Nanobody variants against an excisionase-family DNA-binding protein

The nanobody covers a largely hydrophobic surface of helices and loops, extending into the C-terminal tail, on an excisionase-family DNA-binding protein from Actinomycetes. The structures and every effect on binding described here come from computation, with nothing measured.

Target sequence: MTRRAGTQGAASEAGTARAVKVEALWTVQDVSSYLGVPACTVYAWRSAGTGPPGRLVGRRLRYRPEDVLEWVDQLPTAVVS

Starting nanobody: QVQLQESGGGLVQAGGSLRLSCTTSGFTSSINIVSWFRQAPGEEREFVGAIPWSGDYTYYADSVKGRFTISRDNAKNTFYLQMNSLKTEDTAVYYCAALRIDPEEGKKIYYWGQGTQVTVSS

Predicted starting complex, target first:
């Protein structure tokens, strides 16, 4: 594993070493399972541009788990309490 | 009336284990996710891990992965956080939270517990 999107690193050697993090990307089904919404909802979000950011890896739609969590964090909170 | 109540916190030595419980009641609407958060003094609340209300797919922050496990009672009214190999940096108030996502409005609602103190001594 010589190149990765994430970062996990040896301290203070940034100039000569890469901090690398291997992430398991999520499919639409993984996002559906995690959020507890139907896969069709995830696809509808993608079509509308309103759901978590997805990316194509080759021809396949994939999601970074941290992007999904961050998207949930950024959703406006309805007033309940 | 929506209620969450944590229990099981306490004092434990480093290297030890502790299991927290989150009892839910009063829910009449769809909850999507149950999450655990923690907050140490002077720090912002930190995500620990999550489990879907009706499923078994779990996700954990990197700092606890491999040491903490979230599970659910078969009756689906109690959620657990099993904490193993505890370190002093795990000292915090731990909160469970229920999250409802409204996909049509693009909004979320959190229902928070009161928190339970976990203190890990060396």

Numbering runs sequentially along each chain and follows no antibody scheme. Each mutant changes one nanobody residue in the incumbent, the best design so far, and is compared with it.

Gly106Gln, in CDR3, is predicted to improve binding. Glycine only grazes the target's Leu75 and Pro76, whereas glutamine reaches target Thr50, lying against it and forming a hydrogen bond. The binder's Pro103 also gains a backbone hydrogen bond to target Trp45. A side chain here probably fills unused space, and the change is kept.

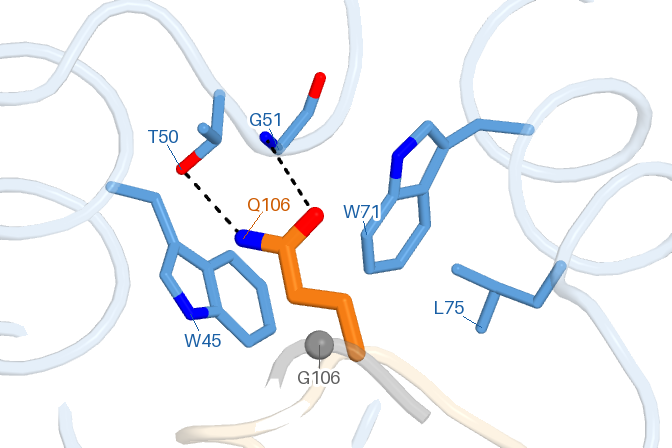
Gly106Gln, with the old residue gray, the new one orange, and target residues including Trp45 and Thr50 blue. Here and below, any dashes link polar atoms that lie close in one sampled model; only those that persist from model to model count as bonds in the text.

Pro103Asp, in the same loop, makes predicted binding much weaker. Besides its backbone hydrogen bond, proline rests against target Trp45; the mutant cannot be placed reliably. Aspartate likely loosens the loop while bringing a charge up to an aromatic ring.

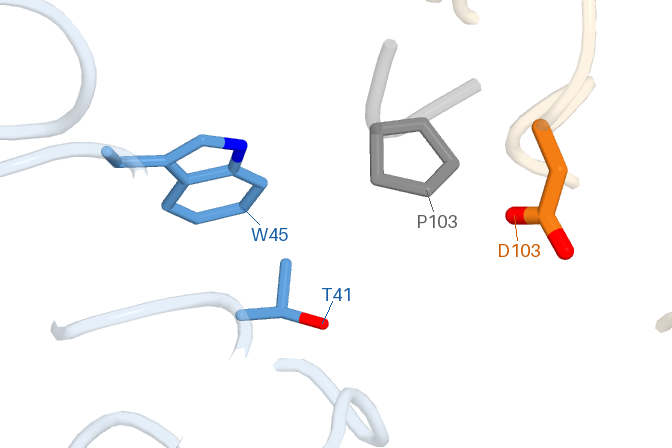
Pro103Asp, overlaid on the incumbent's pose, with target Thr41 and Trp45.

Asp56Gly, in CDR2, leaves predicted binding about the same. Neither residue keeps a steady contact with the target, though the neighboring binder Tyr57 loses its packing against target Tyr34. The incumbent stays.

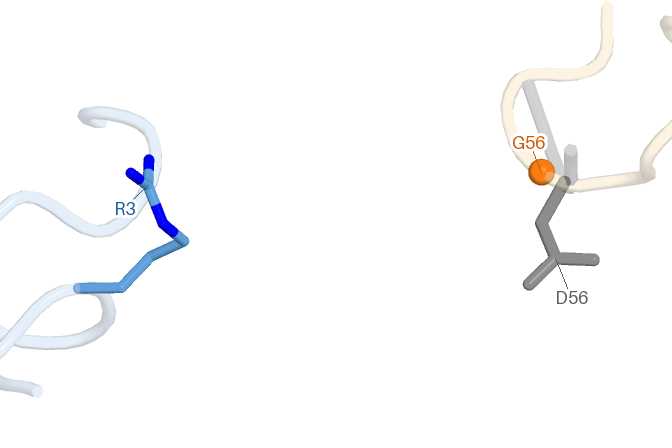
Asp56Gly with target Arg3.

Tyr57Asp, also in CDR2, is a far poorer predicted binder. Tyrosine hydrogen-bonds to target Trp26 and lies against Trp26, Asp30 and Tyr34. With aspartate no dependable complex emerges, plausibly because a short carboxylate covers the aromatic patch poorly and is repelled by Asp30.

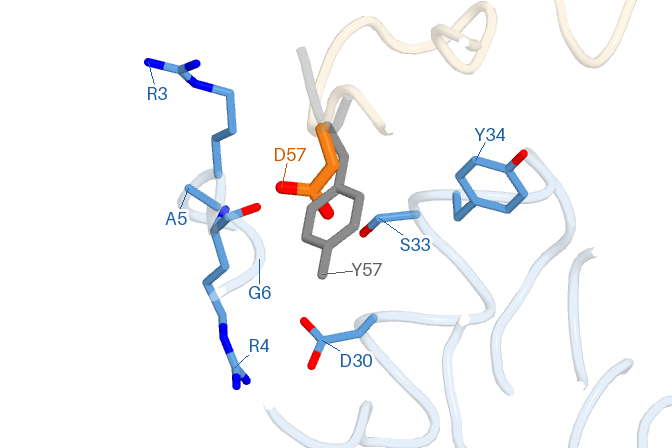
Tyr57Asp, overlaid on the incumbent's pose, with target residues including Asp30, Ser33 and Tyr34.

Asp56Lys has essentially no effect on predicted binding and is not kept. Lysine finds no lasting partner either. Binder Tyr57 trades packing against target Trp26 and Tyr34 for a hydrogen bond to Asp30, and binder Pro103 loses its packing against target Trp45. Position 56 seems indifferent to charge.

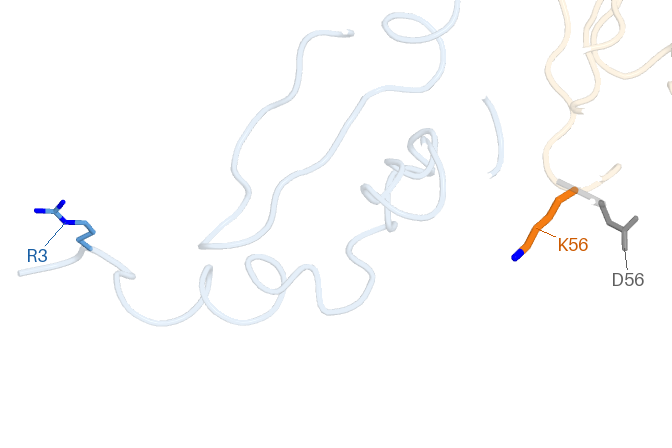
Asp56Lys with target Arg3.

Lys108Pro, in CDR3, is predicted to impair binding severely. The lysine side chain hydrogen-bonds to the backbone of target Val72 and Asp73 and leans on Leu75, while its main chain pairs with target Pro76 and Ala78. Proline has neither the terminal amine nor a backbone NH, which may be why the mutant has no well-defined placement.

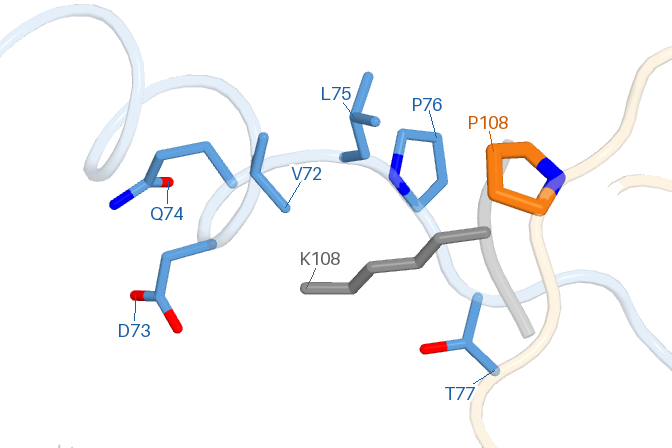
Lys108Pro, overlaid on the incumbent's pose, with target Val72 through Thr77.

Lys108Asn is expected to be a much weaker binder, and its position on the target is uncertain. Asparagine retains the backbone NH and can donate hydrogen bonds, but is probably too short to reach the target carbonyls that lysine engages.

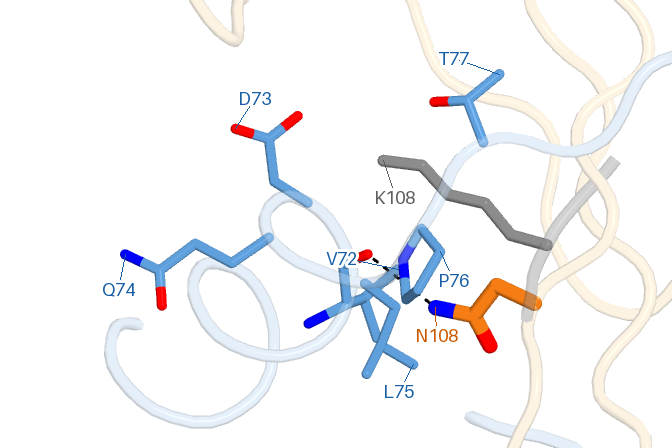
Lys108Asn with target Val72 through Thr77.

Ile33Phe, in CDR1, is less likely to bind, by the model. Isoleucine nestles against target Tyr34 and Leu35, while the mutant yields no trustworthy arrangement. Both side chains are hydrophobic, so the ring's size or shape is the likely trouble.

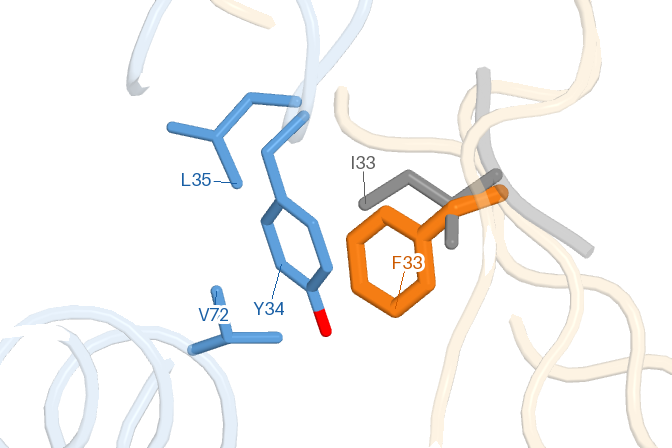
Ile33Phe with target Tyr34, Leu35 and Val72.

With Ile33Glu, predicted binding is weaker. The nanobody shifts, and glutamate replaces isoleucine's packing with a salt bridge to target Arg3 and a hydrogen bond to Tyr34. These polar contacts apparently do not make up for a snug nonpolar fit, though contacts elsewhere rearrange too.

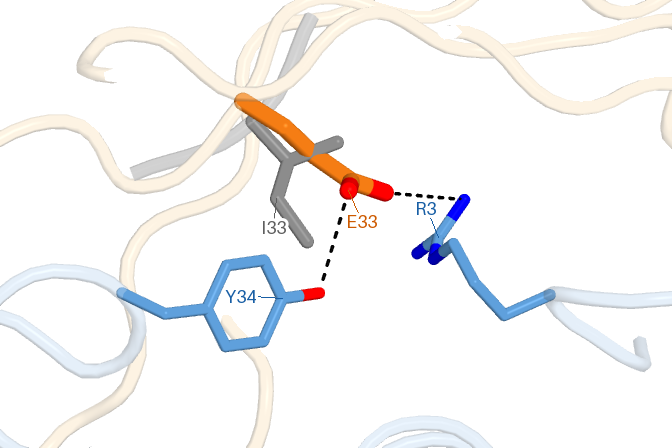
Ile33Glu with target Arg3 and Tyr34, the incumbent overlaid on the new pose.

Lys108Ala is a much poorer predicted binder, with no reliable fit to the target. Alanine could in principle preserve the main-chain pairing, so the loss points to the lysine side chain and its bonds to target Val72 and Asp73.

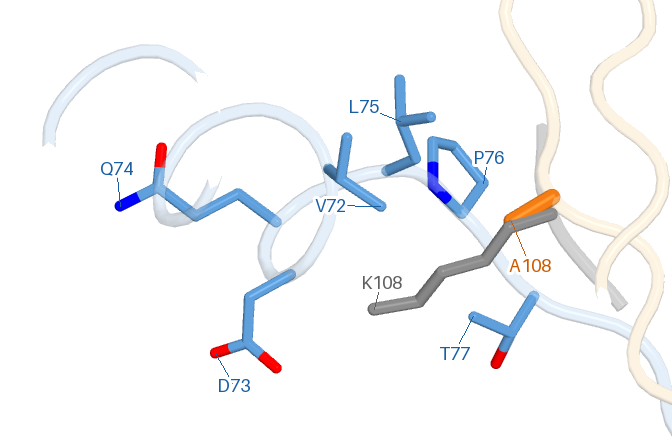
Lys108Ala with target Val72 through Thr77.

Tyr59Arg, in CDR2, makes predicted binding much stronger. Tyrosine lies against target Trp26, Tyr34, Pro65 and Leu69; arginine keeps only Leu69 but adds a salt bridge to Asp73. Its long stem and charged tip seem well matched to a leucine beside an acid. The nanobody also shifts, bringing its Tyr57 onto target Pro65 and its Ile101 onto target Leu75, which may contribute. Arg59 joins Gln106 in the incumbent.

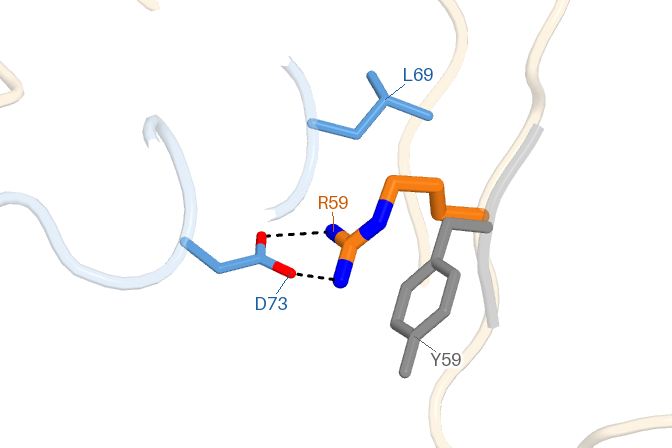
Tyr59Arg with target Leu69 and Asp73, the earlier binder overlaid on the new pose.

Lys108Ala, now alongside Arg59, is predicted to impair binding greatly. The nanobody moves, yet alanine still touches target Leu75 and pairs with the backbone of Pro76 and Ala78. Gone are the side-chain hydrogen bonds to the backbone of target Val72, Asp73 and Leu75, and binder Gln106 also slips from target Thr50 toward Gly51 and Trp71. Lysine's amine probably caps the end of the target helix, where exposed carbonyls favor positive charge.

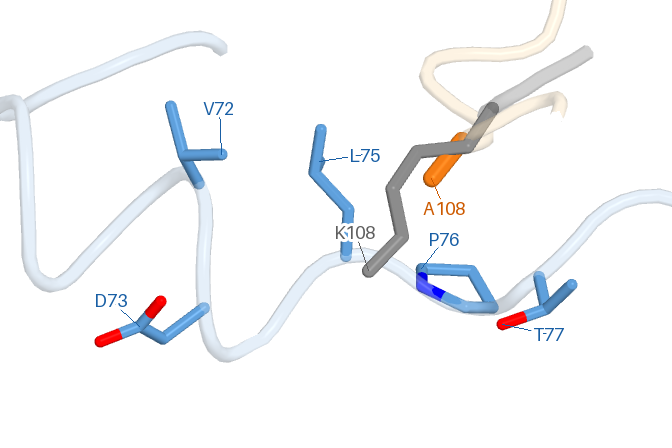
Lys108Ala with target Val72, Asp73, Leu75, Pro76 and Thr77.

Lys107Leu, in CDR3, is about as likely to bind as the incumbent, by the model, and is not retained. Leucine keeps the contact with target Ala78 and adds Pro76, while binder Gln106 exchanges packing against target Thr50 for Trp71. This lysine's charge appears dispensable.

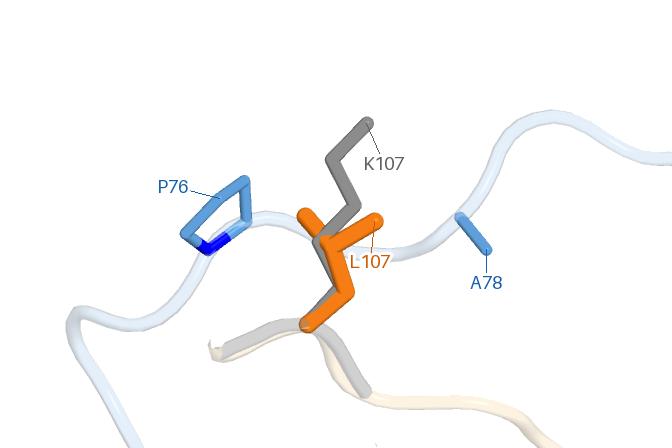
Lys107Leu with target Pro76 and Ala78.

Lys108Val is expected to be a far weaker binder, and no convincing complex forms. Valine offers nonpolar surface but cannot reproduce the amine's hydrogen bonds to the target backbone, consistent with the capping interpretation.

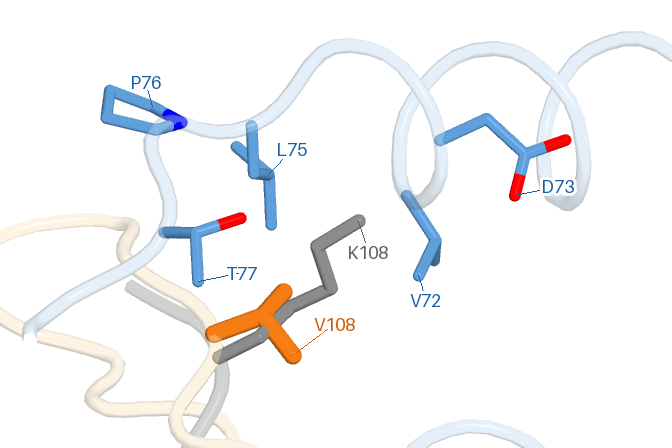
Lys108Val with target Val72, Asp73, Leu75, Pro76 and Thr77.

Tyr57Ile is a better predicted binder and becomes the incumbent. With Arg59 present, tyrosine hydrogen-bonds to target Glu23 and touches Trp26, Pro65 and Leu69. Isoleucine retains only Trp26 and Leu69, but binder Asn32 now lies against target Tyr34 and hydrogen-bonds to its backbone. A compact hydrophobe may cover the patch, as aspartate presumably cannot, while letting CDR1 settle closer.

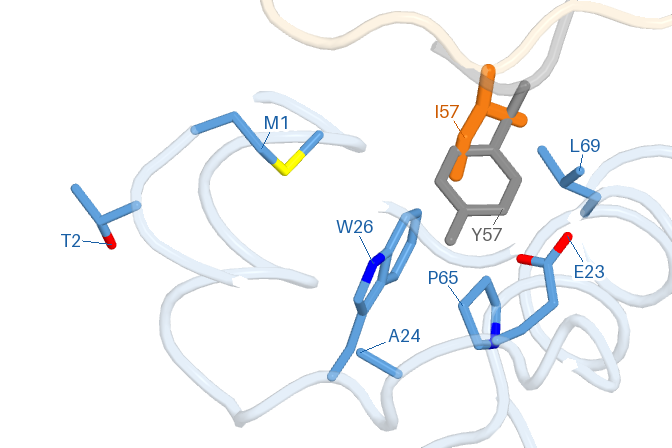
Tyr57Ile with target residues including Glu23, Trp26, Pro65 and Leu69.

With Gln106Met, predicted binding is little changed, so glutamine stays. Methionine gives up the hydrogen bonds to target Thr50, keeps Trp45 and adds Trp71. Nonpolar packing can apparently stand in for the polar contacts, suggesting that occupying this space is what matters.

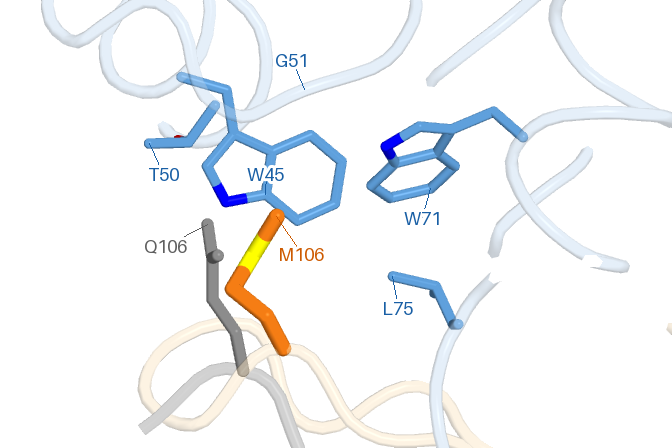
Gln106Met with target residues including Trp45, Thr50 and Trp71.

Ile109Tyr, in CDR3, is far less likely to bind, by the model. Isoleucine just brushes target Ala78, whereas tyrosine lies against Ala78 and Val80, and binder Arg59 gains a salt bridge to target Glu23. Meanwhile binder Asn32 leaves target Ser33 and Tyr34 for the Leu35 backbone. The contacts do not readily explain so large a loss.

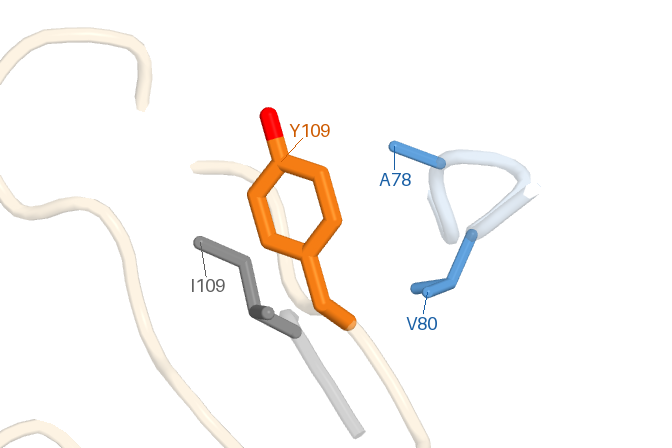
Ile109Tyr with target Ala78 and Val80.

Tyr110His, next along CDR3, gives much weaker predicted binding. Tyrosine rests on target Thr77, but histidine holds no consistent contact, and binder Asn32 again moves from target Ser33 and Tyr34 to Leu35. The larger ring may help seat the loop against the target's tail.

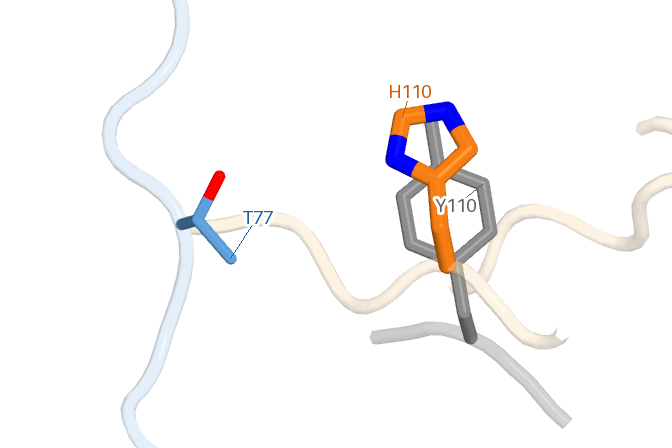
Tyr110His with target Thr77.

The best design of the series is Tyr57Ile + Tyr59Arg + Gly106Gln. It is expected to be a much stronger binder than the start, and its interface is modelled with confidence.

Final sequence: QVQLQESGGGLVQAGGSLRLSCTTSGFTSSINIVSWFRQAPGEEREFVGAIPWSGDITRYADSVKGRFTISRDNAKNTFYLQMNSLKTEDTAVYYCAALRIDPEEQKKIYYWGQGTQVTVSS

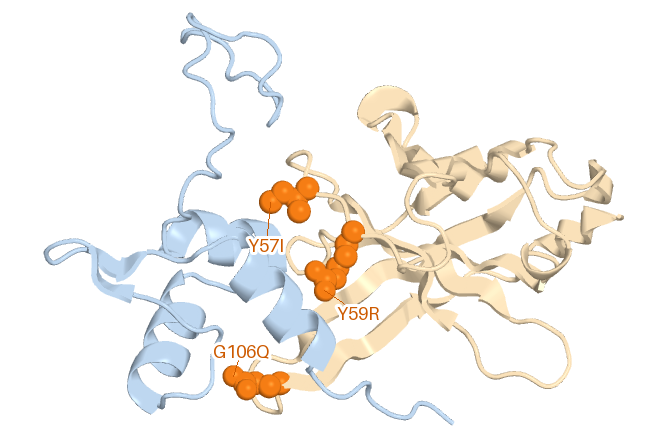
The final complex, with the target pale blue, the nanobody pale orange, and its Ile57, Arg59 and Gln106 side chains as orange spheres.

Against this target, the predictions favor a binder whose Lys108 reaches the backbone carbonyls of target Val72, Asp73 and Leu75 while its main chain pairs with the tail. Around it, they favor Pro103 and a long side chain at 106, glutamine or methionine, beside target Trp45, with Tyr110 against target Thr77. In the other loops they prefer compact hydrophobes, Ile33 against target Tyr34 and Ile57 against target Trp26 and Leu69, together with Arg59 spanning target Leu69 and Asp73.

Binder positions 56 and 107 tolerate the changes tried. The predictions disfavor shorter, uncharged residues at 108, acids at 33, 57 or 103, histidine at 110, and aromatic bulk at 33 or 109, even where the larger side chain adds contacts.